A phenylalanine on one strand of the target, an outer membrane beta-barrel protein from Sphingomonadales, offers its ring to two helices of a 77-residue minibinder. Every structure and binding effect here is a model's informed guess, and none has been measured.

Target: MKTYISLAAVAAALVATPSLAQDATETFTGPYVAATVGIDSLGADDGTDRTSEEGVVYGGVIGYDYALSGAVLGAEAELTGSSVDVGDTDVIAAGDELTLGAGRDIYVGARAGVLVGGNGLLYVKGGYTNQKLNLDYTAGATSFSESSDLDGYRLGAGGEFRLSNNLTARVEYRYSNYGDFEVAGTSTGVDLDRHQGVATIAYRF

Starting binder: DDDFDGFSEEEIMELLEGQSIRVKIYFFRLLMLYFMLKKRKKNNGDDEEIDELLKMLKEKMEMMLEAMKKEKEEEEN

In silico complex, binder last:
Amino acid sequence: MKTYISLAAVAAALVATPSLAQDATETFTGPYVAATVGIDSLGADDGTDRTSEEGVVYGGVIGYDYALSGAVLGAEAELTGSSVDVGDTDVIAAGDELTLGAGRDIYVGARAGVLVGGNGLLYVKGGYTNQKLNLDYTAGATSFSESSDLDGYRLGAGGEFRLSNNLTARVEYRYSNYGDFEVAGTSTGVDLDRHQGVATIAYRF
Amino acid sequence: DDDFDGFSEEEIMELLEGQSIRVKIYFFRLLMLYFMLKKRKKNNGDDEEIDELLKMLKEKMEMMLEAMKKEKEEEEN
């Protein structure tokens, strides 16, 4: 019995008792701020092949949750940076370097979830993301930089758990899609997408 | 993109379609650099260093496109 919990038992645990739901309701109600860190995989796909670059994603979150009857609805905004880039040397001159990297990412969206186990929340989320790409070129003392923006959508799912009276932790997996990448307004036929796994610590007011 | 002698936009995309995704991304990064430098030249006027970089970059991309074209012709034979 201890090893094998039926699907019905899991479903019953997800529908917390009035007393447990009230405790988690207080935790997952109101504004919060959070810090996040995780792994980032930014990929490109041309319909035949796919490649990706991996890195670390990090940033901050602000949000507001409203809990009612064992359910939670919320809105959040997230600002992140990433170490993901692709670069080459000796591109057009000896010793030069051309790098395309992920700059800041802005996410705004909503989440919905269910209270579980008196201390937890299982949720999905979705919304809009805007990723800035930075192009950097250096040759000796010369350097040039420019940014372009990618608009997309993000979908995610995760769990959030109470650590103390005002602190929670999340584990979240998310997928972002930026569509076809363009250069000077011309379609490249390459779609950009993103996979991230993140851990987040939130302070809840 | 319209500055490349002997290559239309459609021909460039057709040649790239036959390439690995890593080659495509590399070429598109070169193209992004090209347009970045052109924009800087347009906004800031004459700059001998930018002109030289644009020339070298254009030559490199044209050489890559010619190599892709030759490769495609050899495969057809």

That ring is the target's F144, contacted by the binder's helices 2 and 3. Helix 2 also runs across the target's L98, L100 and V183 to a polar patch around D46. Mutated residues always belong to the binder, and their contact partners to the target. Each design is compared with the reference, the best so far, initially the starting binder.

## Design 1

Y26M, L30E and L37I alter helix 2, where Y26 rests on D88, L30 grazes V91 and L98, and L37 meets F144. E49D shortens helix 3's hydrogen-bond partner for T142. Carrying these, the binder is predicted to attach far less firmly. M26 and D49 lose steady contact, while E30 puts a charge against V91, probably an uncomfortable pairing.

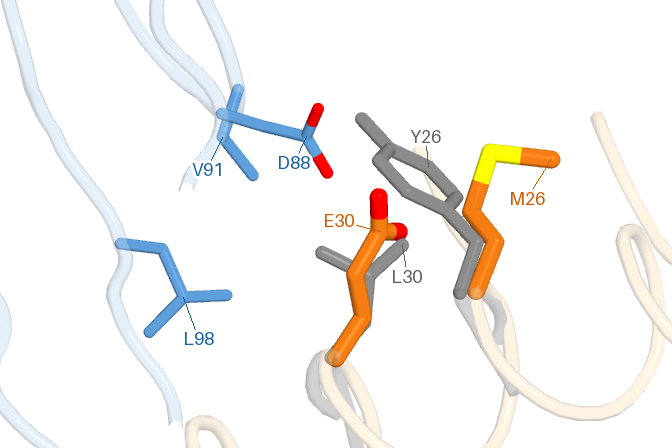
L30E and Y26M near D88, V91 and L98, with old side chains gray, new ones orange and target residues blue. Dashes in these pictures mark polar contacts in a single prediction; the text goes by what most predictions agree on, which may be fewer bonds.

## Design 2

F28Y adds a hydroxyl to the ring lying on V183 and T188, and M56K replaces a methionine skimming I92. The predicted binding is unchanged, so the reference stays. Y28 keeps both contacts and hydrogen-bonds to the T188 backbone, without evident benefit.

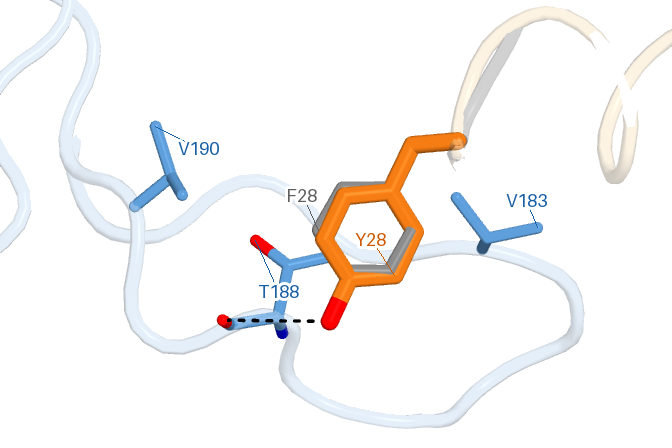
F28Y beside V183, T188 and V190.

## Design 3

F28N removes that ring, while F35Y, L37Y and M56L change residues touching V183 and A184, F144, and marginally I92, respectively. Together they appear to impair predicted binding severely. The model cannot place the binder reliably, so there are no contacts to explain the result.

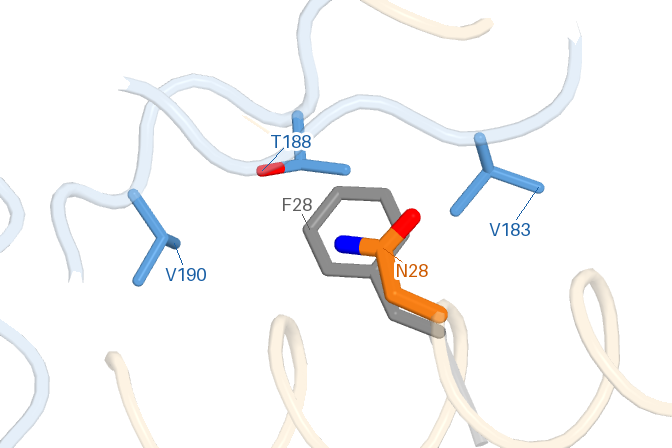
F28N with V183, T188 and V190.

## Design 4

I21F enlarges the residue nestled among A44–D46 and D49–T51. It comes with L30I near V91, R40Y over F144, and M36Q, which replaces a methionine spanning L135 and F144–E146. This binder is expected to hold much more weakly. F21 keeps its neighbors, but Q36 retains only L135, and the salt bridge from the binder's K39 to E146 disappears. A polar amide may suit this largely greasy spot poorly.

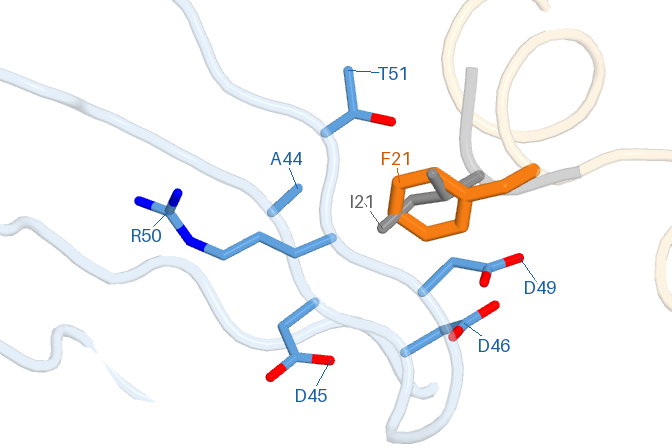
I21F among A44–D46 and D49–T51.

## Design 5

M36F tries a ring in that methionine's place, alongside Y26I at D88, L30E near V91 and D1E at the free terminus. Predicted binding falls far below the reference. F36 reaches only F144 and E146, and I26 hardly meets D88. Hydrophobicity alone may not replace methionine's flexible reach, though the other mutations could also be responsible.

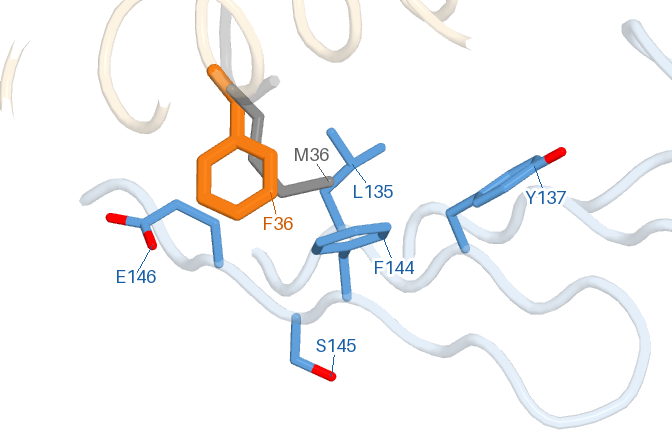
M36F against L135, Y137 and F144–E146.

## Design 6

L33D puts a carboxylate where leucine covers L98 and Y137. I21V trims the contact around D46, L57I alters one with I92, and M13Q changes a residue brushing T186 and S187. The set appears to damage modelled binding badly, leaving no trustworthy complex. Burying aspartate against hydrophobic side chains is a plausible cause.

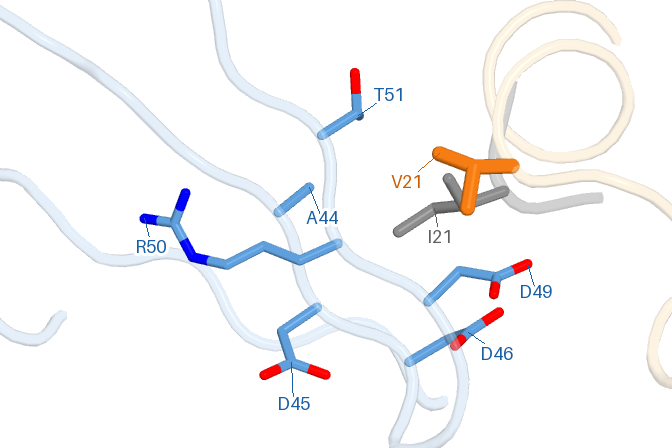
I21V, overlaid on the earlier pose, near A44–D46 and D49–T51.

## Design 7

E9L, R22Y and K60M replace residues that hydrogen-bond to T186, T51 and the V91 backbone, respectively, while I50F enlarges a contact with F144. With these, the binder should attach less firmly, according to the prediction. All four still touch the target, but those hydrogen bonds vanish, as does the binder's E49 bond to T142. Nonpolar contact apparently fails to compensate.

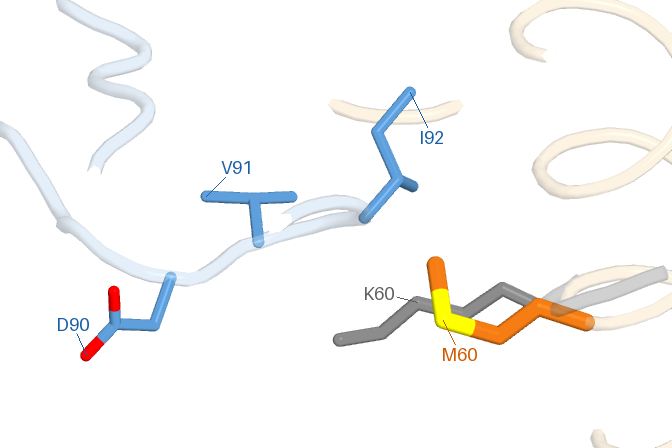
K60M beside D90, V91 and I92.

## Design 8

F28Y returns over V183 and T188, joined by I25L, where isoleucine just reaches A44 and T51, R40W over F144, and M63A away from the interface. Predicted binding improves, and this becomes the reference. L25 settles on A44, W40 lies against F144, and Y28 again bonds to the T188 backbone. Since F28Y brought no gain in design 2, the better fit of L25 or a broad indole against F144 may matter more, but neither is isolated.

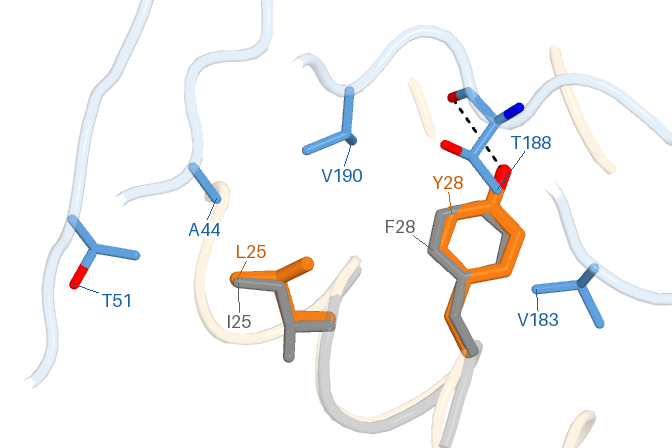
F28Y and I25L with A44, T51, V183, T188 and V190.

## Design 9

F27W changes a helix 2 residue without steady target contact, and I50V shortens one touching F144. The pair appears to strengthen computed binding, and both are carried into the new reference. W27 stays clear of the target, V50 still meets F144, and the binder's L53 regains a contact with that ring lost in design 8. Valine may leave its neighbors more room, although an indirect effect of W27 is possible.

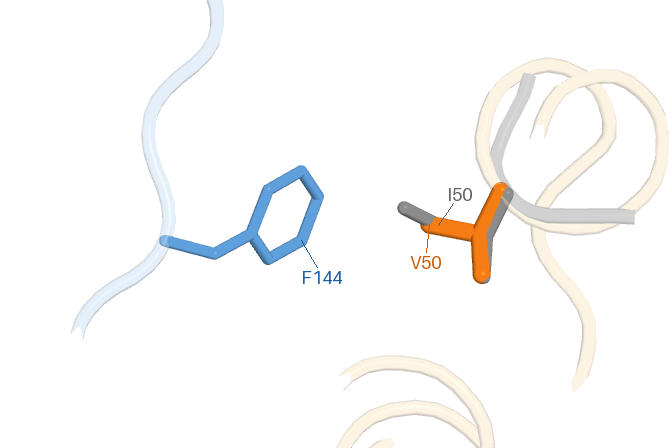
I50V next to F144.

## Design 10

L31Q and L33Q make polar the leucines on V183 and on L98 and Y137. They accompany I21F near D46 and L57M at I92. The binder is predicted to grip far more loosely. Q31 stays on V183, but Q33 shifts to L100 and L135, and M57 leaves I92. Amides probably make poor substitutes along this hydrophobic face.

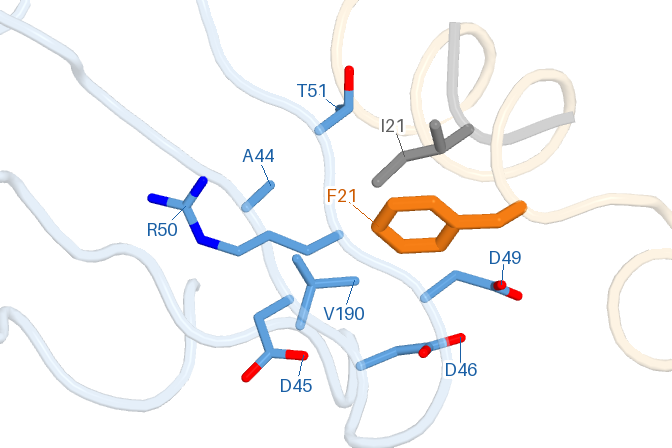
I21F amid A44–D46, D49–T51 and V190.

## Design 11

L33V shortens the leucine on L98 and Y137, and V50R brings charge to F144. Y28H changes the ring on V183 and T188, and L30V a residue bordering V91. Expected binding is greatly weakened. H28 keeps its partners, but V33 loses Y137, R50 leaves F144, and the binder's L53 loses both aromatics. Disruption of this cluster seems the likeliest cost.

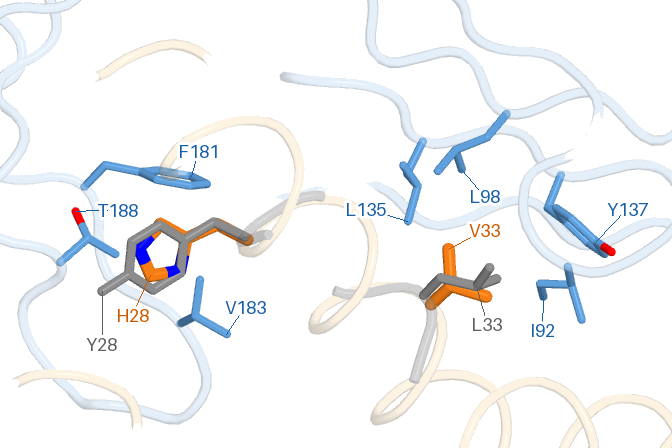
L33V and Y28H near L98, Y137, V183 and T188.

## Design 12

E49I removes the hydrogen bond to T142, M56K and L57A change residues at I92, and E17S lies off the interface. These appear to have little effect on predicted binding, and are not kept. I49 only brushes T142, while K56 and A57 both touch I92. The T142 bond thus seems dispensable.

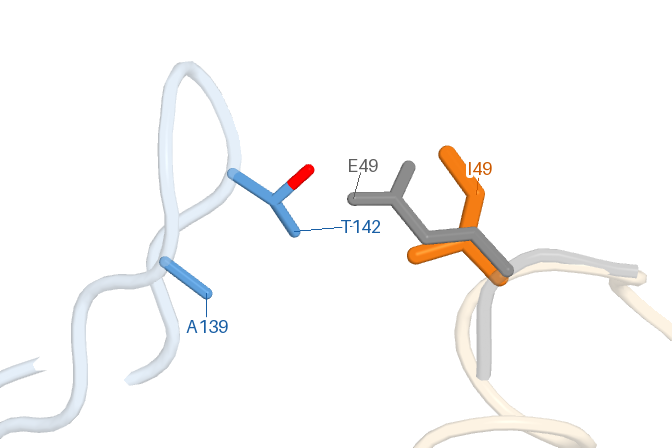
E49I by A139 and T142.

## Design 13

D2M and Q19V change loop residues that make no steady target contact. The binder is expected to attach about as firmly, leaving the reference in place. M2 merely grazes T186 and V19 stays free, so these greasier side chains probably bury little.

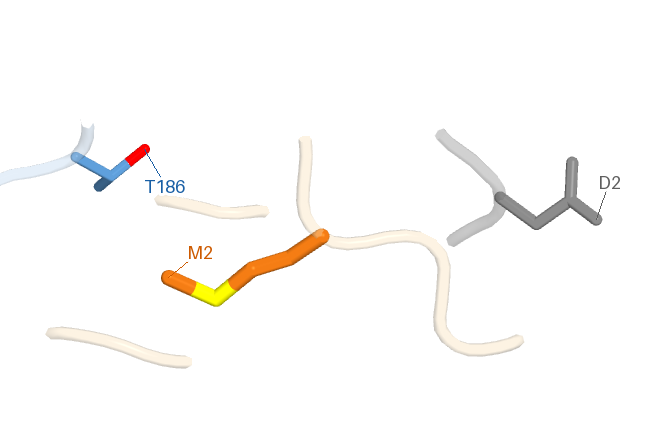
D2M near T186, with the old binder overlaid on the new pose.

## Design 14

Four helix 2 contacts change: I21N near D46, L33W on L98 and Y137, M36R across L135 and F144–E146, and W40F on F144. Predicted binding drops steeply, and no dependable pose emerges. Bulk at 33 and charge at 36 could both disrupt the center of the interface.

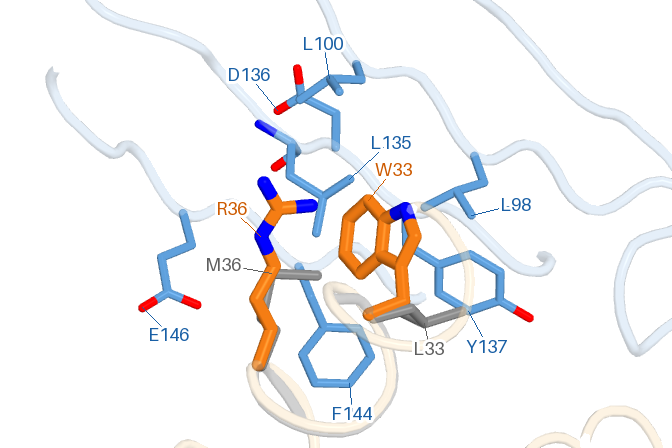
L33W and M36R, overlaid on the earlier pose, near L98, Y137, F144 and E146.

## Design 15

Y28A strips the ring from V183 and T188, and K39Y removes the salt bridge to E146. V50F enlarges a contact with F144, and M13I changes a residue skimming S187. The combination appears to impair modelled binding. A28 keeps only T188 and Y39 finds no steady partner, and either loss could contribute. F50 still touches F144, as it did in the similarly weakened design 7.

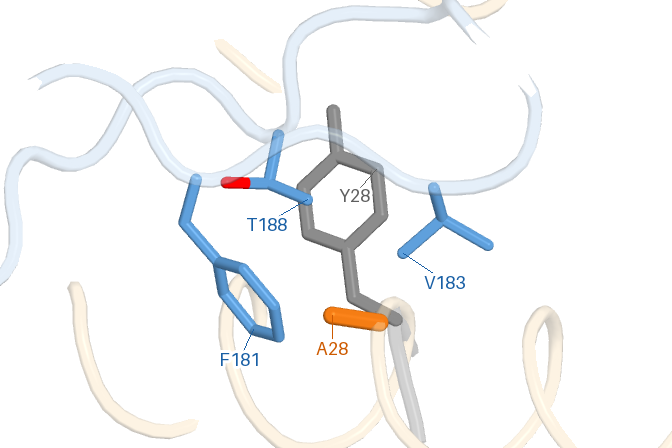
Y28A with F181, V183 and T188.

## Design 16

I21V in the D46 patch and Y28H on V183 and T188 join E49F at T142 and M56H beside I92. The predicted hold is about equally firm, so the reference stands. V21 loses R50 but gains a backbone hydrogen bond to D49, H28 keeps both partners, and F49 meets A139 and T142. This suggests that I21V and Y28H were not the main problems in designs 6 and 11.

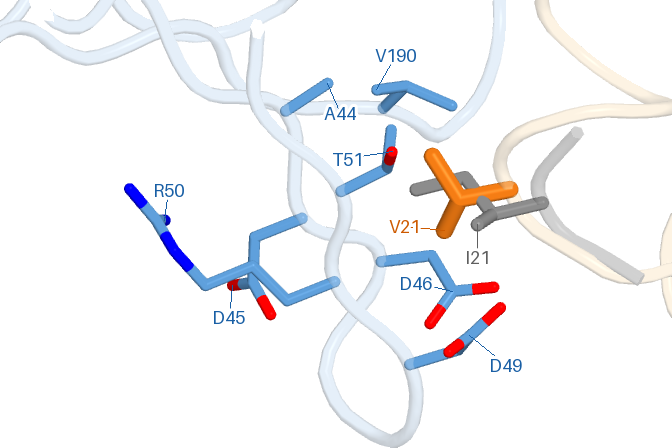
I21V among A44–D46, D49–T51 and V190.

## Design 17

I21W puts an indole in the D46 patch, Y26V removes the ring on D88, and Y28K and L31F change residues on V183. Predicted binding is far weaker than for the reference, with no credible placement. Crowding at 21 and the loss of two rings are possible reasons, but there are no contacts to check.

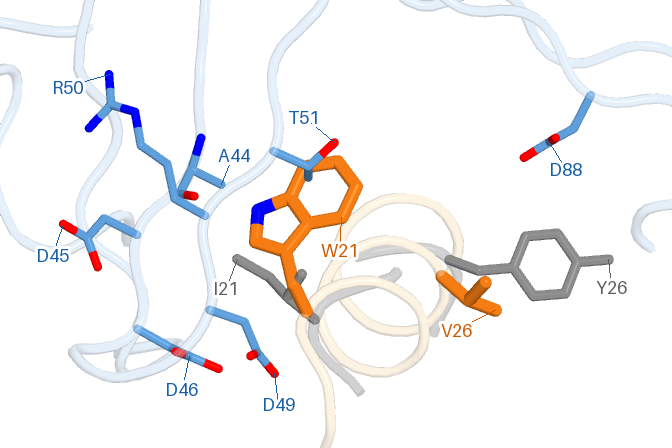
I21W and Y26V near A44–D46, D49–T51 and D88.

## What this target wants

The best is design 9, carrying I25L, F27W, F28Y, R40W, I50V and M63A. It has a confidently modelled interface and is predicted to bind better than the start.

Final binder: DDDFDGFSEEEIMELLEGQSIRVKLYWYRLLMLYFMLKKWKKNNGDDEEVDELLKMLKEKMEAMLEAMKKEKEEEEN

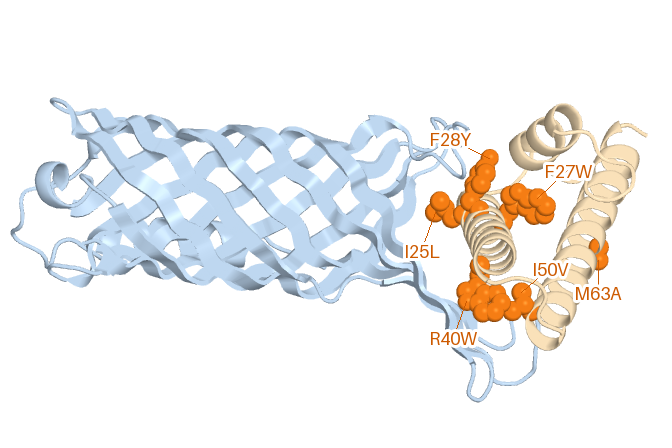
The final complex, with the target pale blue, the binder pale orange and side chains that differ from the start as orange spheres.

The predictions favor a continuous hydrophobic face on binder helix 2. M32, L33 and M36 form its center, covering the target's L98, L100, L135 and Y137, while L31, F35 and a ring at 28 cover V183. The target's F144 is best served by W40 and a compact V50, together with L37 and L53. At the other end, the favored choices are isoleucine or valine at 21 and leucine at 25.

Around this face, the best design keeps Y26 on D88, salt bridges from K24, R29 and K39 to the target's D46, D88 and E146, and the K60 bond to the V91 backbone. Binder positions 49 and 56 look tolerant.

The predictions argue against replacing Y26, L30, L33 or M36, putting aromatics at 21 or 50, and introducing charge or amides into the hydrophobic face. Because mutations always came in groups, these are recurring patterns, and no single substitution is proven responsible.